The chemical problem at this site is to cover aromatic and aliphatic surface while accommodating the acidic and basic side chains scattered through it. The target is a GyrI-like domain-containing protein from Gracilibacillus, and the binder is a 71-residue minibinder with three helices. All complexes here are models, and all binding outcomes are predictions rather than measurements.

Target sequence: MEKIKLPEFHAIGITVESNWEGLHREMPLKWEHFKKRLPEIENRKTDVMMDISLYEENGVYTQFICVEMEGESQIPSDMKRITIPEKNYLYHLHNGKRENIANTFGAMYDYAKFNGLSAGKMKIDKGYTVEGKELEHHLYIELPWT

Starting binder: DEEEEESEEEILEEIEEALEELEELMAKYEATGFDKAAGRKLLNEFITETAGESKYLFFMIKFFLQYIENN

Co-folded model of the target and the binder:
Amino acid sequence: MEKIKLPEFHAIGITVESNWEGLHREMPLKWEHFKKRLPEIENRKTDVMMDISLYEENGVYTQFICVEMEGESQIPSDMKRITIPEKNYLYHLHNGKRENIANTFGAMYDYAKFNGLSAGKMKIDKGYTVEGKELEHHLYIELPWT
Amino acid sequence: DEEEEESEEEILEEIEEALEELEELMAKYEATGFDKAAGRKLLNEFITETAGESKYLFFMIKFFLQYIENN
């Protein structure tokens, strides 16, 4: 568990805005669609994709399925470019199966509470590959008041 | 490809099967009065019991944790 500051970065992808139930139904399909369209993002910095929880308001969640971009690029149809400002995060490297990512986030929330850190709602899950066989995920929980 | 490219209908069926298991977990969590510590224990048991059943469950498990911690 480590406090880290990430500089501003840019990402291209698709948003999913829904209530909690709709999020569960939409996210798997949207992921499959995004993976097929990844080659359209020619200036992508990496083929490693992210799931960013941007915010929640009144029970509506905004998720961003994306890849970090480098330089200027045209935005593919029905995709967005979003800029994430420089921020402080609680960081941890997840080594293991996707099934256990939730346990690692849980341990990060527990660490924040034990150490008096105020976790924000924004978080980053970086490590997704098209093949789905990755064992490393870089996990970030926003620390908005540090 | 081929070896693992599912149709939308197949994906939706797998999602529905996974949602049935998630609804059971939500009912157990609700029965605790939405107690976060109890919810975390229930989620850990659920992860163990459902390991390898569906490739879509891990999305749902991750969002369930988010629901526990943000509410």

At the start, binder helix 1 lies along target residues W20 to H33, helix 2 reaches target G106 and D110, and helix 3 contacts both regions and the target's strands. Each mutant is built on and compared with the parent sequence, meaning the best design so far.

In a couple of words, the prediction for I11R/L22M/L65E is far worse. The mutant cannot be placed reliably on the target. In the parent, I11 rests on target L29 and E32, L22 on target W20 and H24, and L65 on target A102, F105 and G106. Putting charges into packed positions is a plausible cause, though no swap is isolated.

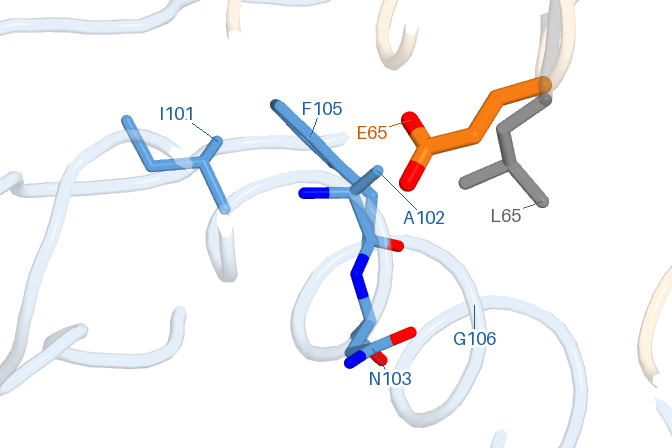
L65E overlaid on the parent's pose near target A102, F105 and G106, with the old side chain gray, the new one orange and target residues blue. Dashes in these pictures mark polar contacts in a single prediction; only those that persist from model to model count as bonds in the text.

According to the prediction, Y67K makes the binder better at holding the target. This helix 3 position lies against target W20 with either side chain. Nearby, binder N70 gains a hydrogen bond to target E56 and contact with target K121, so the benefit may be indirect. Y67K joins the parent sequence.

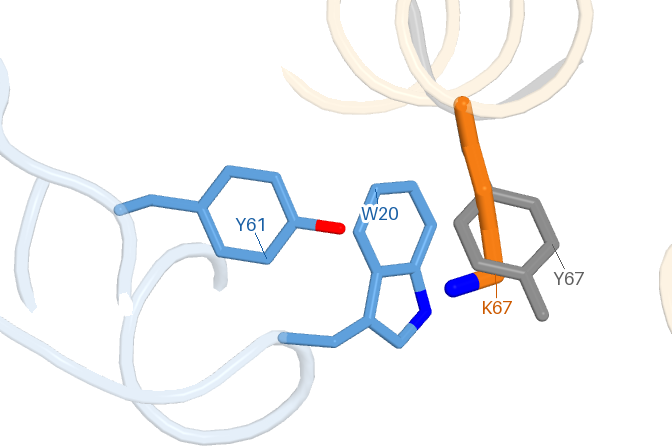
Y67K beside target W20 and Y61.

For Q66M, predicted binding is about steady. Methionine keeps this helix 3 position against target K123 but gives up glutamine's hydrogen bond to target S53, and binder N70 loses its bond to target E56. Those bonds seem dispensable in this mutant, which is not carried forward.

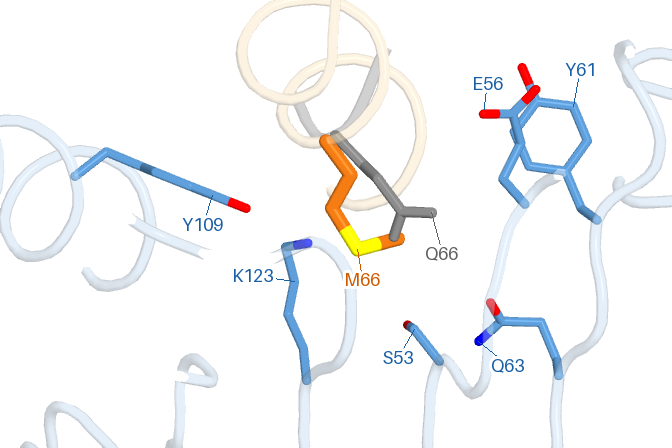
Q66M among target S53, E56, Y61 and K123.

Set against the parent sequence, L12I/F58Y/L65F is computed to be worse. Binder I12 only grazes target L29, where leucine sat firmly. Y58 adds a hydrogen bond to target R98, and F65 keeps leucine's neighbours, but binder R40 and K62 lose packing against target G106 and F105, respectively. The larger ring may crowd that patch, though the swaps cannot be separated.

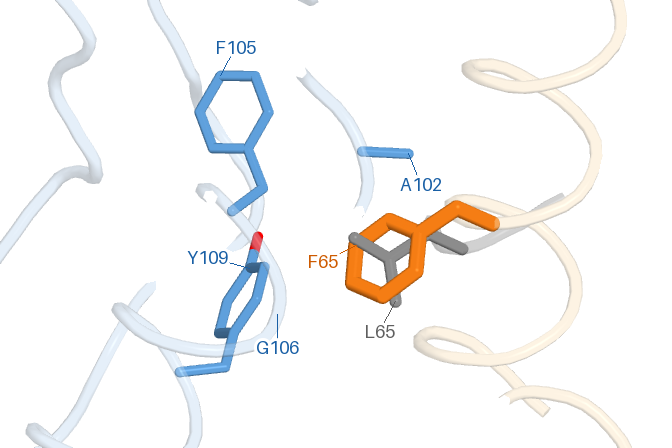
L65F against target A102, F105, G106 and Y109.

The D1N/F58H mutant boosts predicted affinity. Binder residue 1 has no lasting target contact in either form. On helix 3, histidine retains phenylalanine's contacts with target R98 and Y128 and adds target E99. A small polar ring plausibly suits these charged neighbours, although its effect is not isolated. Both swaps are kept.

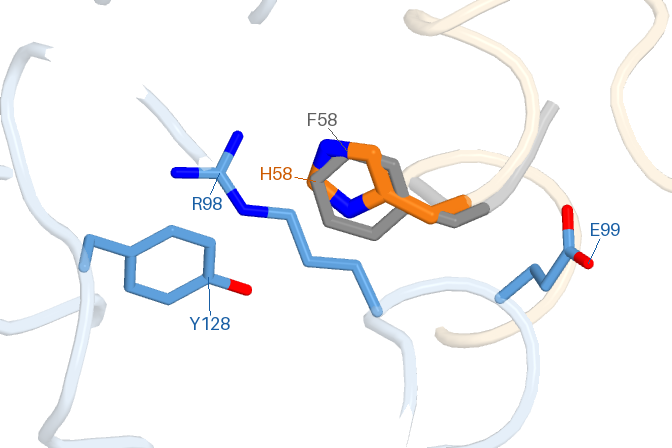
F58H near target R98, E99 and Y128.

Introducing R40K/I47T is expected to lower binding. On helix 2, arginine lies against target G106, hydrogen-bonds to its backbone and forms a salt bridge with target D110. Lysine retains only the salt bridge. Binder T47 meets target E99 more closely than isoleucine does, while binder L65, K67 and N70 all shed contacts. Neither swap is kept.

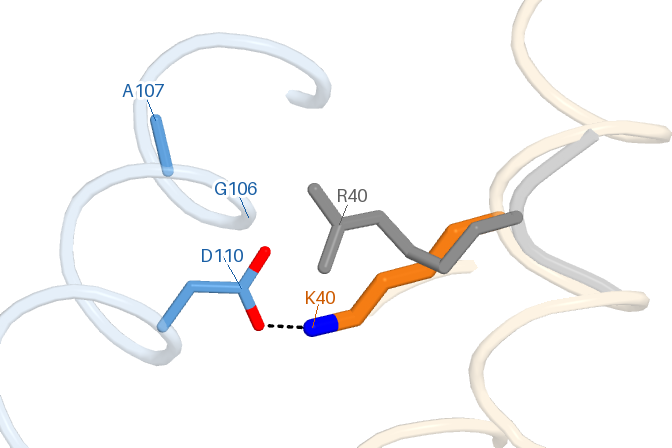
R40K beside target G106, A107 and D110.

Summed up in a word, the forecast for L22I/R40K is worse. On helix 1, leucine's packing against target H24 dwindles to a light touch with isoleucine, and binder K40 again lets go of target G106. The swap shared with the previous mutant is a suspect, but L22I could also contribute.

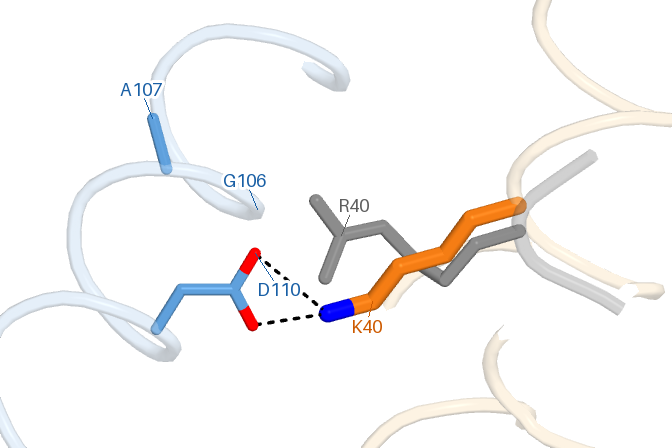
R40K in the L22I/R40K mutant, with target G106, A107 and D110.

The model has R40K alone making the binder worse at holding the target. The salt bridge to target D110 survives, but the G106 contacts go, as do those from binder L65 to target Y109 and binder K67 to target Y61. Charge alone appears insufficient: arginine's broad guanidinium group probably engages the carboxylate and the backbone together more easily. R40 stays.

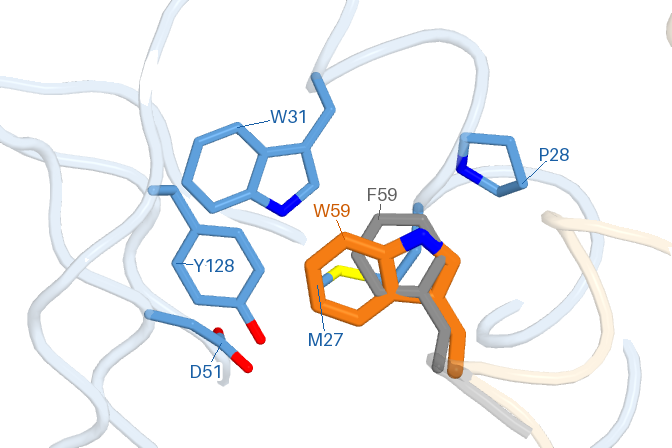
F59W among target M27, P28, W31, D51 and Y128.

That single swap is considered here alongside its related mutants, but in the order of testing it follows N44K/F59W, for which modelled binding is roughly steady. Binder residue 44 only brushes target N103 either way. On helix 3, tryptophan keeps phenylalanine's contacts with target P28 and W31 and extends to target M27, D51 and Y128. Binder E8 and K62 lose some packing, perhaps offsetting the wider coverage. Neither this mutant nor the lone R40K replaces the parent sequence.

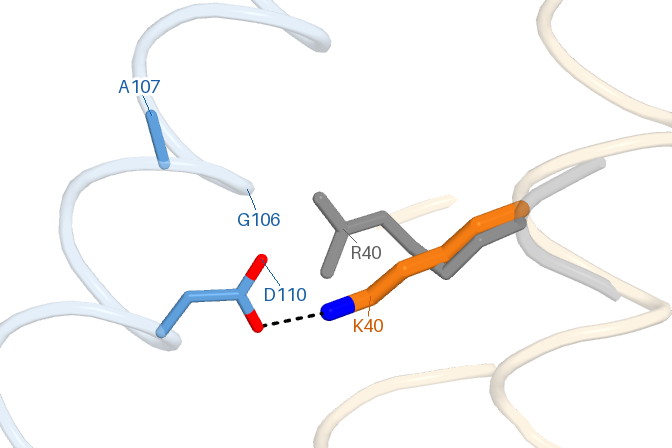
R40K as a single swap, with target G106, A107 and D110.

Compared with the parent sequence, L12D/E69R is predicted to be far worse. No dependable bound arrangement emerges, so its new contacts are unknown. In the parent, L12 covers target L29, and E69 lies on target Y109 near the acidic D110. Arginine might look attractive there, but aspartate is a poor partner for a leucine, and either swap could be responsible.

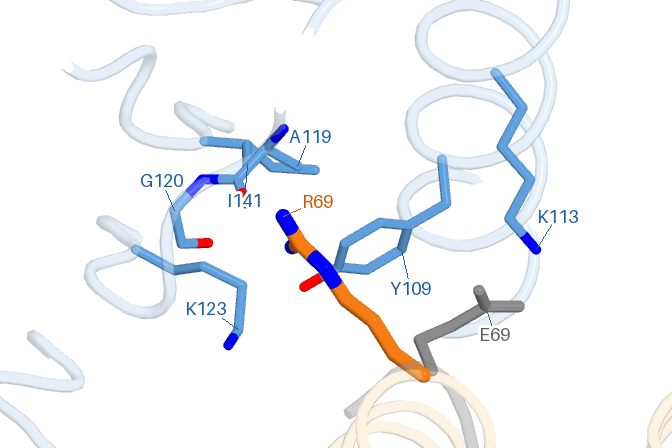
E69R overlaid on the parent's pose near target Y109, K113 and K123.

The Y56H/K62E/E69D mutant severely compromises predicted affinity. Its placement is also uncertain. In the parent, Y56 touches target P28, E69 touches target Y109, and K62 forms salt bridges with target D51 and D125 and a hydrogen bond with target Y128. Facing those aspartates with glutamate probably causes repulsion, although the other swaps may share the blame.

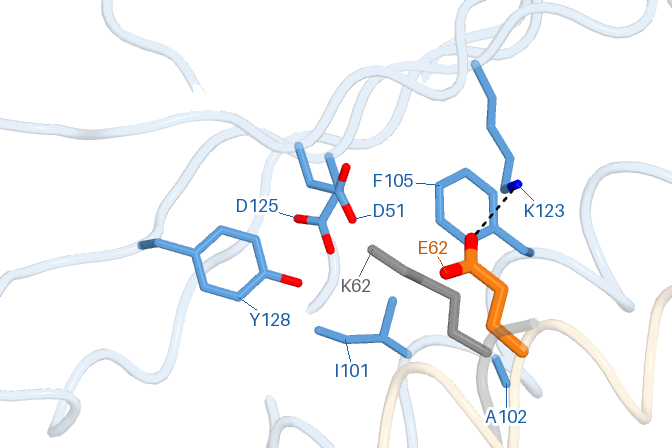
K62E near target D51, F105, D125 and Y128.

Introducing F59W/I61F/Q66M is predicted to raise binding. Binder W59 again spreads across target M27, P28, W31, D51 and Y128. F61 settles against target E99, which isoleucine scarcely reaches, and M66 trades a hydrogen bond to target K123 for packing with target S53 as well as K123. Earlier mutants carrying F59W or Q66M are neutral, so the gain may come from I61F or from the combination. All three helix 3 swaps enter the parent sequence.

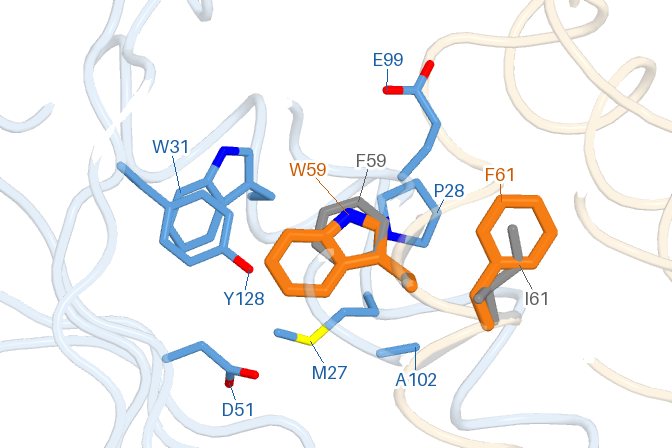
F59W and I61F with target M27, P28, W31, D51, E99 and Y128.

The word for E16D, as modelled, is neutral. Either acid on helix 1 forms a salt bridge with target R25, suggesting that this pairing tolerates a shorter side chain. The parent sequence keeps E16.

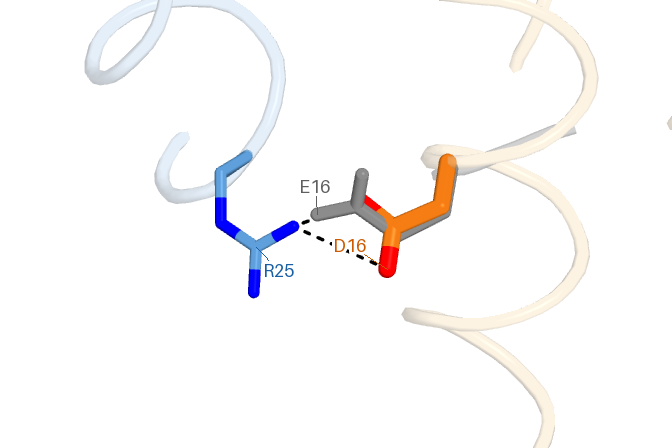
E16D beside target R25.

By the prediction, E69G leaves the binder worse at holding the target. Glycine removes a negative charge near target D110, but also the packing against target Y109. That lost contact, and glycine's tendency to loosen a helix, probably outweigh any relief of repulsion.

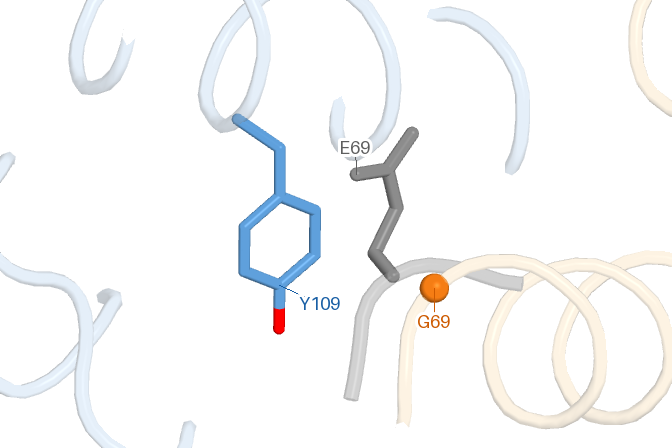
E69G beside target Y109.

For E3D, computed binding holds about steady. In the binder's opening loop, glutamate pairs with target K35 while sitting near the like-charged target E32, whereas aspartate makes no persistent contact. The lost attraction and repulsion may cancel. The swap is not kept.

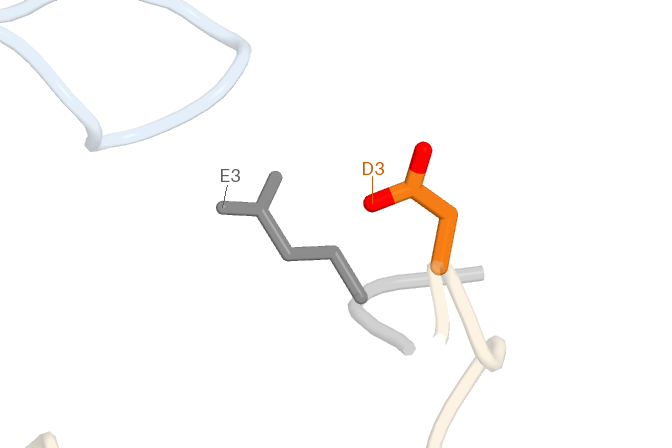
E3D with the old binder overlaid on the new pose and no target residue near enough to draw.

Relative to the parent sequence, L12F/R40Q/E69Y comes out worse in the model. Binder F12 loses leucine's contact with target L29, and Q40 only skims target N103 and G106, without arginine's salt bridge or backbone bond. Y69 stays on target Y109 and adds a hydrogen bond to target D110. The losses at 12 and 40 are the likelier cause, leaving tyrosine's own value unknown.

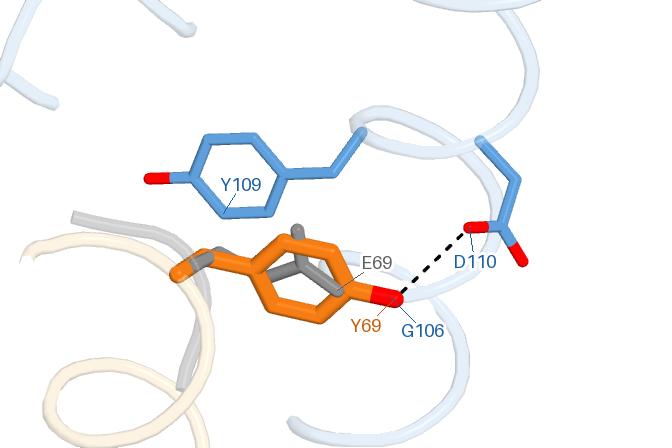
E69Y with target G106, Y109 and D110.

The L65Y swap sharply compromises predicted affinity. Tyrosine still meets target F105, G106 and Y109 but loses leucine's contact with target A102, and binder F63 slips off target W20. Together with the earlier mutant carrying F65, this suggests that an aromatic ring fits the patch poorly. Burying a hydroxyl may add to the cost.

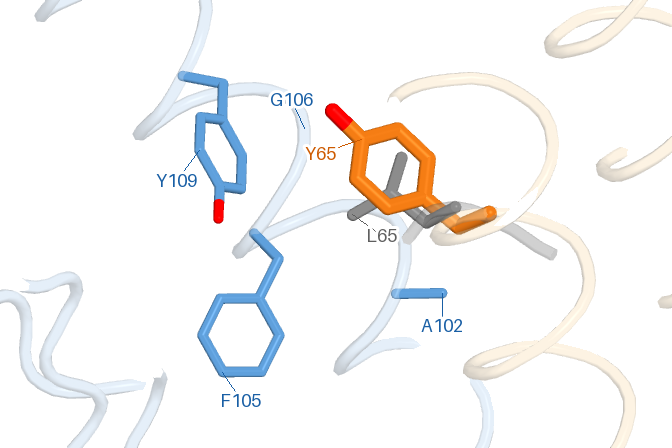
L65Y among target A102, F105, G106 and Y109.

Introducing R40K/N44K is expected to leave binding essentially intact. Here binder K40 keeps both the salt bridge to target D110 and the hydrogen bond to the G106 backbone, while K44 lies more firmly on target N103 than asparagine does. This supports the idea that the backbone bond matters, though either N44K or the changed parent could explain its survival. The swaps are not carried forward.

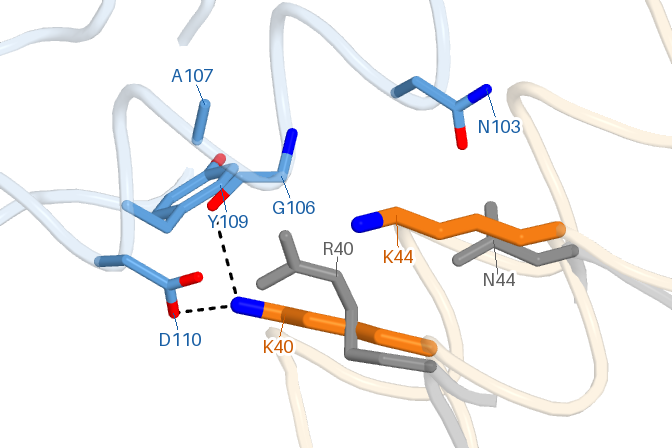
R40K/N44K with target N103, G106 and D110.

The best design carries D1N/F58H/F59W/I61F/Q66M/Y67K. It is predicted to bind far better than the starting binder, and its interface is modelled with confidence.

Final binder: NEEEEESEEEILEEIEEALEELEELMAKYEATGFDKAAGRKLLNEFITETAGESKYLHWMFKFFLMKIENN

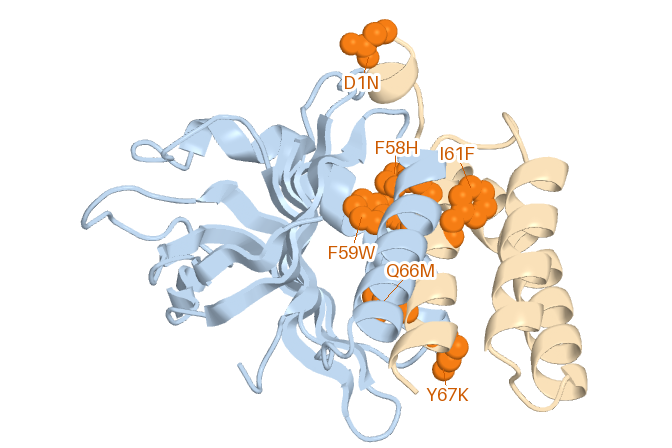
The final complex, with the target pale blue, the binder pale orange and side chains that differ from the start as orange spheres.

The predictions favor an interface centred on binder helix 3, with lysine at 62 facing target D51 and D125, leucine at 65 against target A102 and F105, and a side chain at 69 that covers target Y109. Lysine is preferred to tyrosine at binder position 67. Binder H58 and the W59/F61/M66 set are also favored, though only as parts of combined swaps. Binder F63 and F64 cover target W20 but remain untested.

On helix 2, the models favor a residue at 40 that engages both target D110 and the G106 backbone, most reliably arginine. On helix 1, they support keeping leucines at 12 and 22, on evidence from combined swaps. Shorter acids are tolerated at binder positions 3 and 16. The predictions argue against tyrosine at 65 and glycine at 69, and, less directly, against phenylalanine at 65, an acid at 62 and charges at the binder's hydrophobic packing positions.